Client: How does a binder grip a mostly helical patch of leucines and methionines with polar residues along its edge? My target is a universal stress protein from Anthocerotibacteraceae.

Target: MFRKLLVPMDFSAAALEACRIATELAQSGGATLWLLKIIEPSQETLNLEPMMALGAQQMFHDLDEQLLDANHTRLDALAQTLRDQGIPVETTVARGHPQDLVCRLAEDQGVDLIVMGSRGLGAFKQLFLGSVSNYVLQHASCPVLITRAPGSEPLN

Starting minibinder: DDNSTTKTYTFRSDERNVTVHVEIIIDKDRGTVTLIYFRYDYDDGTIKIVTITIDDDGRLTVTEETIR

Computed backbone of the complex, before any changes:
Amino acid sequence: MFRKLLVPMDFSAAALEACRIATELAQSGGATLWLLKIIEPSQETLNLEPMMALGAQQMFHDLDEQLLDANHTRLDALAQTLRDQGIPVETTVARGHPQDLVCRLAEDQGVDLIVMGSRGLGAFKQLFLGSVSNYVLQHASCPVLITRAPGSEPLN
Amino acid sequence: DDNSTTKTYTFRSDERNVTVHVEIIIDKDRGTVTLIYFRYDYDDGTIKIVTITIDDDGRLTVTEETIR
Repeated sequence: MFRKLLVPMDFSAAALEACRIATELAQSGGATLWLLKIIEPSQETLNLEPMMALGAQQMFHDLDEQLLDANHTRLDALAQTLRDQGIPVETTVARGHPQDLVCRLAEDQGVDLIVMGSRGLGAFKQLFLGSVSNYVLQHASCPVLITRAPGSEPLN
Repeated sequence: DDNSTTKTYTFRSDERNVTVHVEIIIDKDRGTVTLIYFRYDYDDGTIKIVTITIDDDGRLTVTEETIR
């Protein structure tokens, strides 16, 4: 029986559907949800490495702190709605690379099941799996449940 | 309250004879950067403006203009 469910959360439709399904599993089995938002360093994602030559280290630090704070608030609001339904929910907003952190957190925290969407924000819509979910399936030390988000695609 | 936050920065490089003004807009509801504006004020009077816009899918658009 699952006791700890990890739900990577980038607020895409796929991730929100994964969260909905994980909530149902947690309710039936009495599990705790771990909502995980990972923020990649702004220096890398914005391709602003040349600004480092101008001494912009404090700017990137301030920006990353602002993004952590905003995402922590957003994630906590989601978590609170789930806690109001009687589900134990823990939240983590971390800076790093999603592939590495999802697998490491699952192992280090004794996660029994990872529940994640097939794709995240920015993934090519033609792909069945995004790069993060594909990596997690290959490297996770626990079972992985991949969910589909029917509302994330145009109706055909 | 406000769905966005604006951050501004100024950097000086005596080596490159330039002062750089930066404006960054963060959408607090999305938790993302949506716009970065750079104004490079060179000591010789040249101005370079670089604007980076980030859309909802995370795609970057970069424009550049130099004024003498």

Consultant: Greasy side chains need snug nonpolar cover, while buried polar groups need partners. Here the binder lays its strands across the patch. Nothing has been made or tested; all structures and binding effects are predictions.

Client: Binder T32, on strand 3, grazes target L67. Rate T32->D as a change to binding.

Consultant: Harmful, the predictions say. The variant has no reliable placement on the target. Aspartate suits strands poorly and may put charge near leucine.

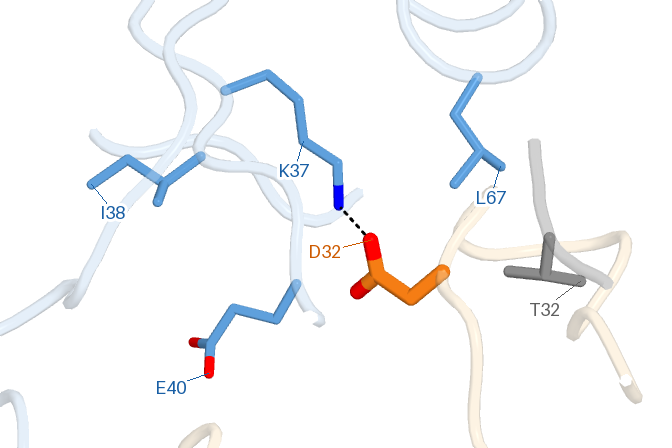
T32->D with target K37, I38, E40 and L67; in the close-ups, old side chains are gray, new ones orange and target residues blue. In every panel, a dashed line is a polar contact in that particular model; the text goes by what most predictions agree on, which may be fewer bonds.

Client: Binder Y9, on strand 1, rests against target M59 and D62. How would you describe the impact of Y9->V?

Consultant: Strongly negative, as modelled. No convincing complex emerges. Valine probably cannot replace a ring that covers methionine while offering aspartate a hydroxyl.

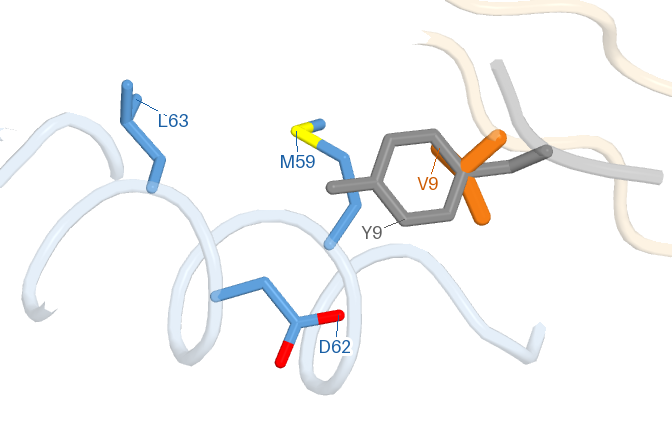
Y9->V with target M59, D62 and L63.

Client: Nearby, binder F11 lies against target M51, G55, A56 and M59. Is F11->V a gain, a loss or neutral?

Consultant: A large predicted loss, with the binding mode uncertain. Small glycine and alanine likely leave a hollow that phenylalanine fills and valine cannot.

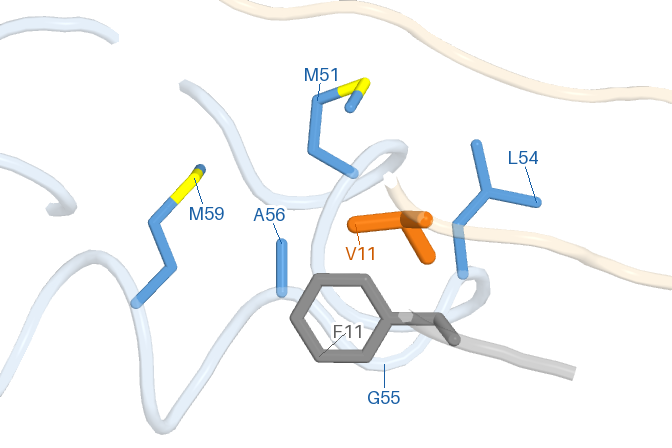
F11->V with target M51, L54, G55, A56 and M59.

Client: Back at binder Y9, over target M59 and D62, say whether Y9->E raises binding.

Consultant: It doesn't; predicted binding falls sharply, and the variant finds no dependable position. Glutamate removes the ring and may also repel D62.

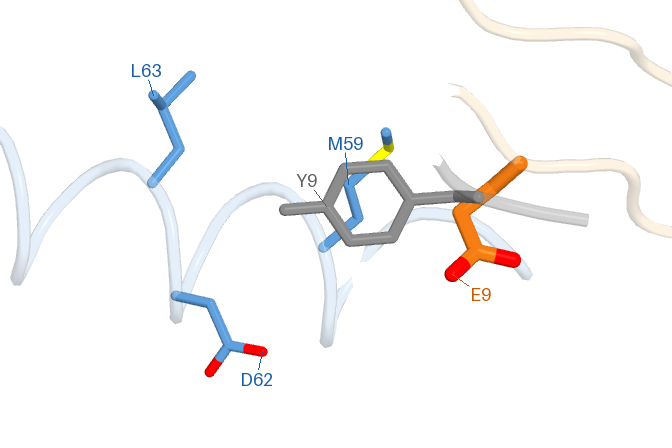
Y9->E with target M59, D62 and L63.

Client: Is the binder improved by F11->W, replacing its ring between target M51 and M59?

Consultant: It appears not; modelled binding worsens, though less than with valine. Placement is again uncertain. Tryptophan may keep some nonpolar cover but fit the space poorly.

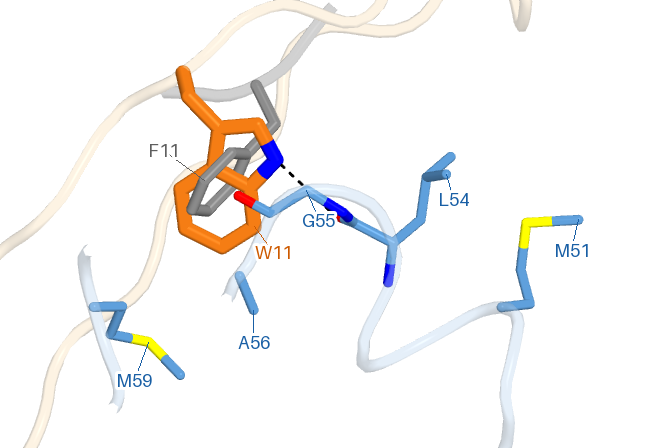
F11->W with target M51, L54, G55, A56 and M59.

Client: Binder D2, in the opening loop, has no lasting target contact. Is binding better after D2->N, or not?

Consultant: Better, by prediction, so this becomes the running best. Asparagine makes no lasting contact either, leaving the gain unexplained by the interface.

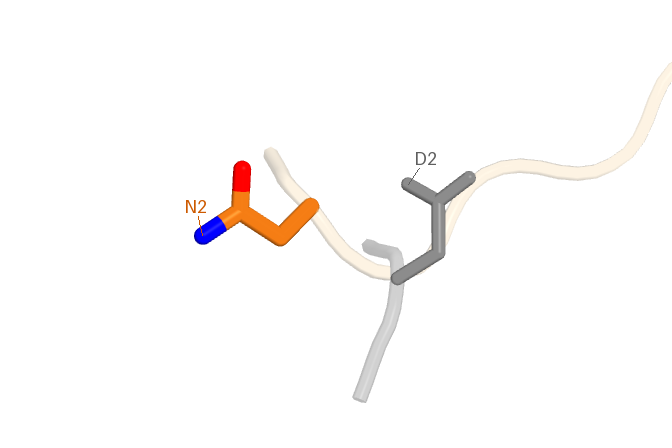
D2->N, with no target residue close enough to draw.

Client: Binder I36, on strand 3, touches target L46. Rate I36->M.

Consultant: Harmful, in the model. Methionine still meets L46, and binder Y9 gains contact with D62. Isoleucine's firmer, branched shape may suit this strand better.

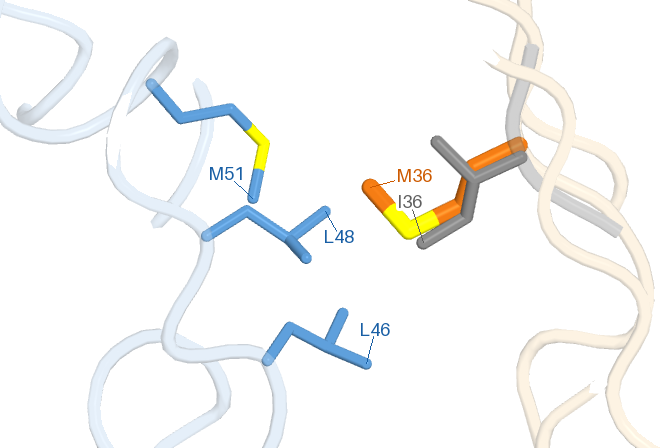
I36->M with target L46, L48 and M51.

Client: Binder loop residue K28 brushes target Q66 and A70. What is the impact of K28->W?

Consultant: Very negative, as computed, with no trustworthy arrangement of the complex. A bulky ring may be hard to accommodate at this partly polar edge.

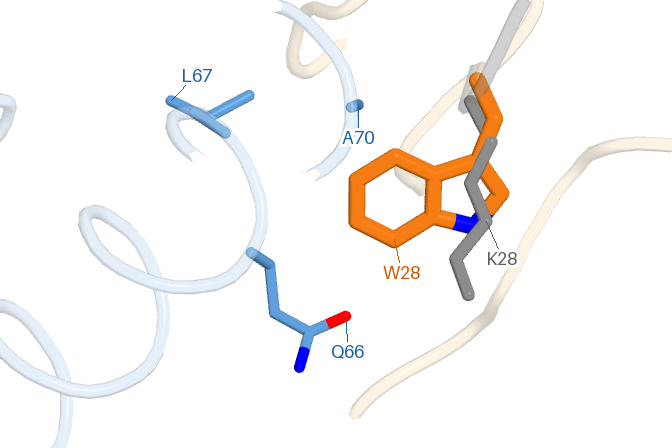
K28->W laid onto the earlier design's pose, with target Q66, L67 and A70.

Client: In the running best, Y9 covers target M59 and hydrogen-bonds to D62, while binder loop residue D57 bonds to target G122, backbone to backbone. Label Y9->L/D57->S as gain, loss or neutral.

Consultant: A heavy predicted loss, and the placement is unresolved. Either mutation could contribute, though losing tyrosine's ring and hydroxyl fits the earlier results at that position.

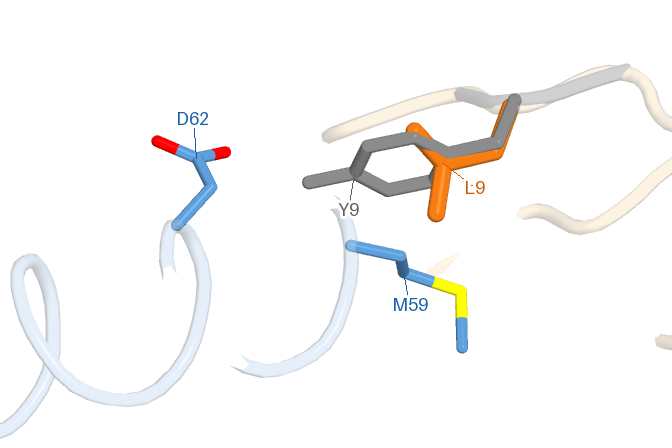
Y9->L laid onto the earlier design's pose, with target M59 and D62.

Client: Binder T5, on strand 1, has no stable contact; G31, on strand 3, hydrogen-bonds to target N71 through its backbone. Does T5->R/G31->A raise binding?

Consultant: It does, greatly, in the prediction, and both join the running best. A31 keeps that bond and nestles against target A70, N71 and R74. R5 has no stable contact, and binder K7 loses Q66. The added methyl plausibly fills a gap, but neither mutation is tried alone.

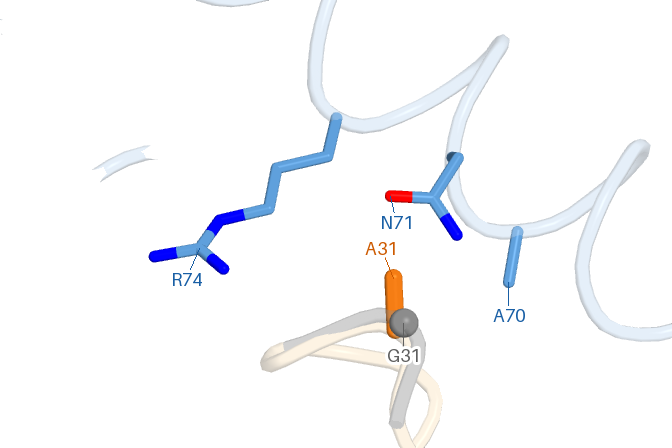
G31->A with target A70, N71 and R74.

Client: Binder K28 now has no persistent contact, and I36 still meets target L46. Is the binder improved by K28->R/I36->V?

Consultant: It appears not; predicted binding worsens. R28 forms a salt bridge with target D69 and touches A70, and binder R16 reaches L54, but V36 only skims L46 and L48. Lost nonpolar cover may outweigh an exposed charge pair, though the mutations' effects cannot be separated.

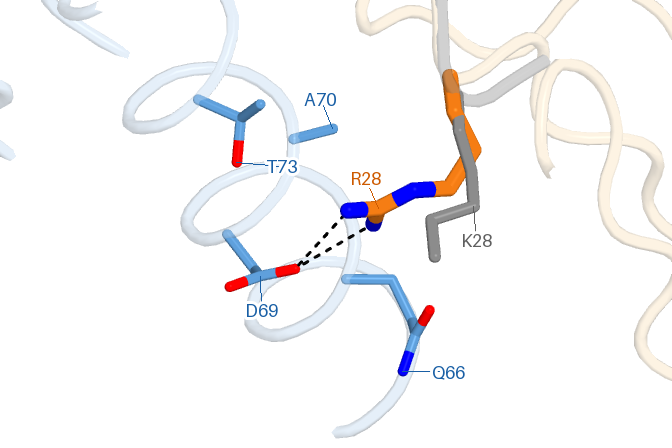
K28->R with target Q66, D69, A70 and T73.

Client: In the running best, loop residue R16 makes no regular target contact. Is binding better after R16->H?

Consultant: No, it's predicted to be worse. H16 leans on target L54, and binder R5 hydrogen-bonds to Q66, so the contacts don't account for the decline.

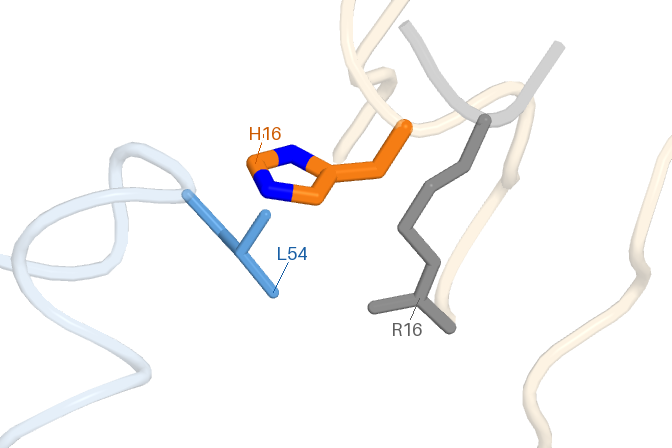
R16->H with target L54.

Client: Binder T6, on strand 1, lightly touches target Q66, and L60, on strand 5, grazes L46 and N47. Rate T6->S/L60->Y.

Consultant: Harmful, as modelled. S6 holds no contact, while Y60 rests on L46 and hydrogen-bonds to the backbone of target T45. Serine's weaker strand preference or tyrosine's bulk could be responsible.

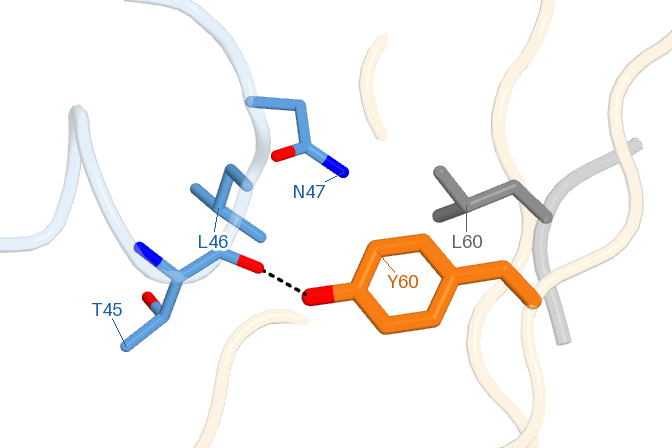
L60->Y with target T45, L46 and N47.

Client: Binder F38, on strand 3, sits against target L48 and M51. How would you describe the impact of F38->I?

Consultant: Positive, by prediction, giving a new running best. I38 keeps both contacts, and binder S13, R16 and Y40 now meet target L54. The smaller side chain may let the sheet settle closer.

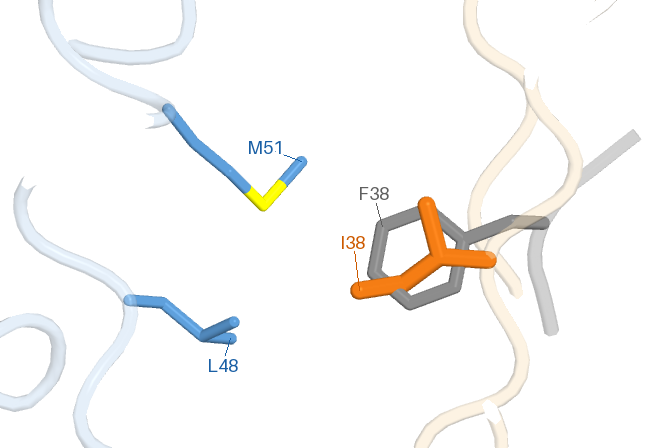
F38->I with target L48 and M51.

Client: The backbone of binder loop residue D29 hydrogen-bonds to target R74, and I54, on strand 4, touches target L46. Is D29->E/I54->W a gain, a loss or neutral?

Consultant: A predicted loss. Both contacts survive, but binder F11 and S13 lose target L54, and binder L60 loses L46. Tryptophan may prop the surfaces apart, though glutamate could contribute.

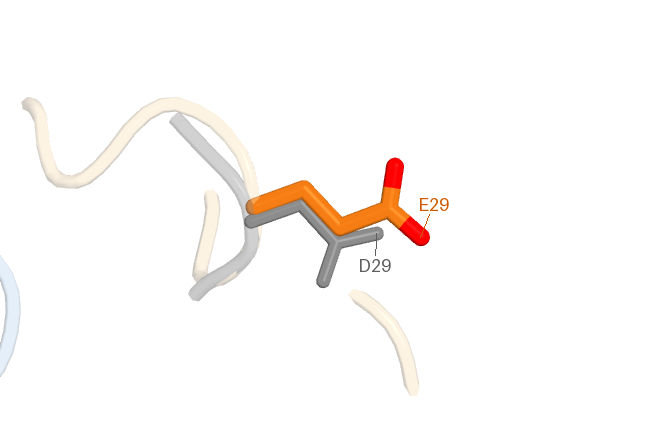
D29->E, with no target residue near enough to show.

Client: Binder R16 now rests on target L54, and V20, on strand 2, brushes M51 and L54. Say whether R16->F/V20->I raises binding.

Consultant: It doesn't; computed binding drops steeply. F16 meets M51 instead, and I20 skims M51 and M52. Binder F11 and Y40 lose L54, and binder I52 loses L48. The combined bulk may disturb the fit.

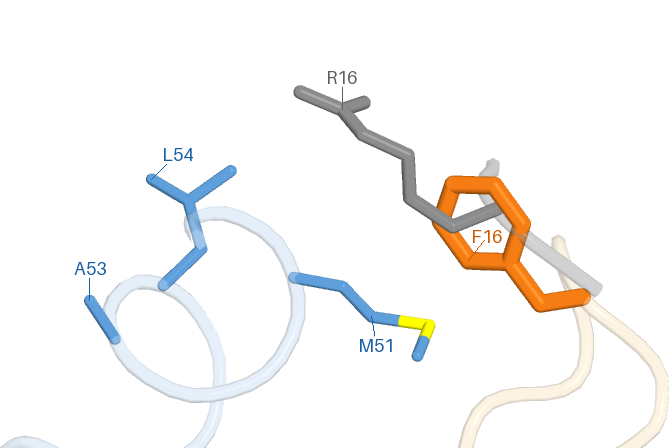
R16->F with target M51, A53 and L54.

Client: Which design is best overall?

Consultant: The one carrying D2->N/T5->R/G31->A/F38->I, with a confidently modelled interface and far better predicted binding than the start.

Final binder: DNNSRTKTYTFRSDERNVTVHVEIIIDKDRATVTLIYIRYDYDDGTIKIVTITIDDDGRLTVTEETIR

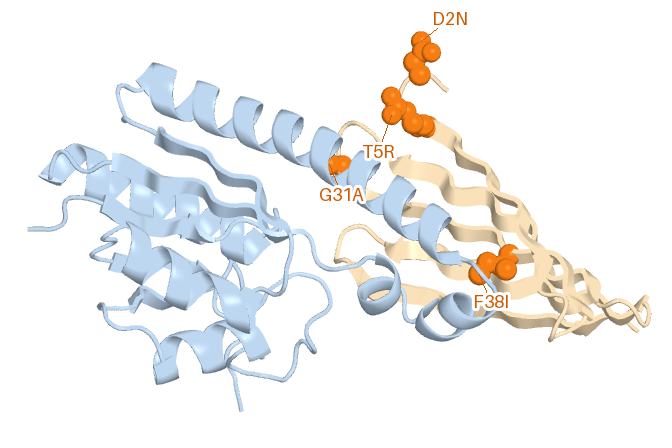
The final complex, with the target pale blue, the binder pale orange and side chains that differ from the start as orange spheres.

Client: So what does this target want from a binder?

Consultant: The predictions favor closely fitted nonpolar cover. Keep binder tyrosine 9 over target M59 and D62, and phenylalanine 11 over G55 and A56. Isoleucines at 36, 38 and 54 suit target L46, L48 and M51. Binder V22, I24, I26 and V33, never varied, cover the stretch from M59 to L67.

At the edges, the favored design has a small alanine at 31, introduced together with arginine 5, which finally hydrogen-bonds to Q66. It also keeps backbone bonds to target N71, R74 and G122. Avoid replacing the rings at 9 and 11, putting aspartate at 32 or tryptophan at 28, or assuming that an extra contact means better predicted binding.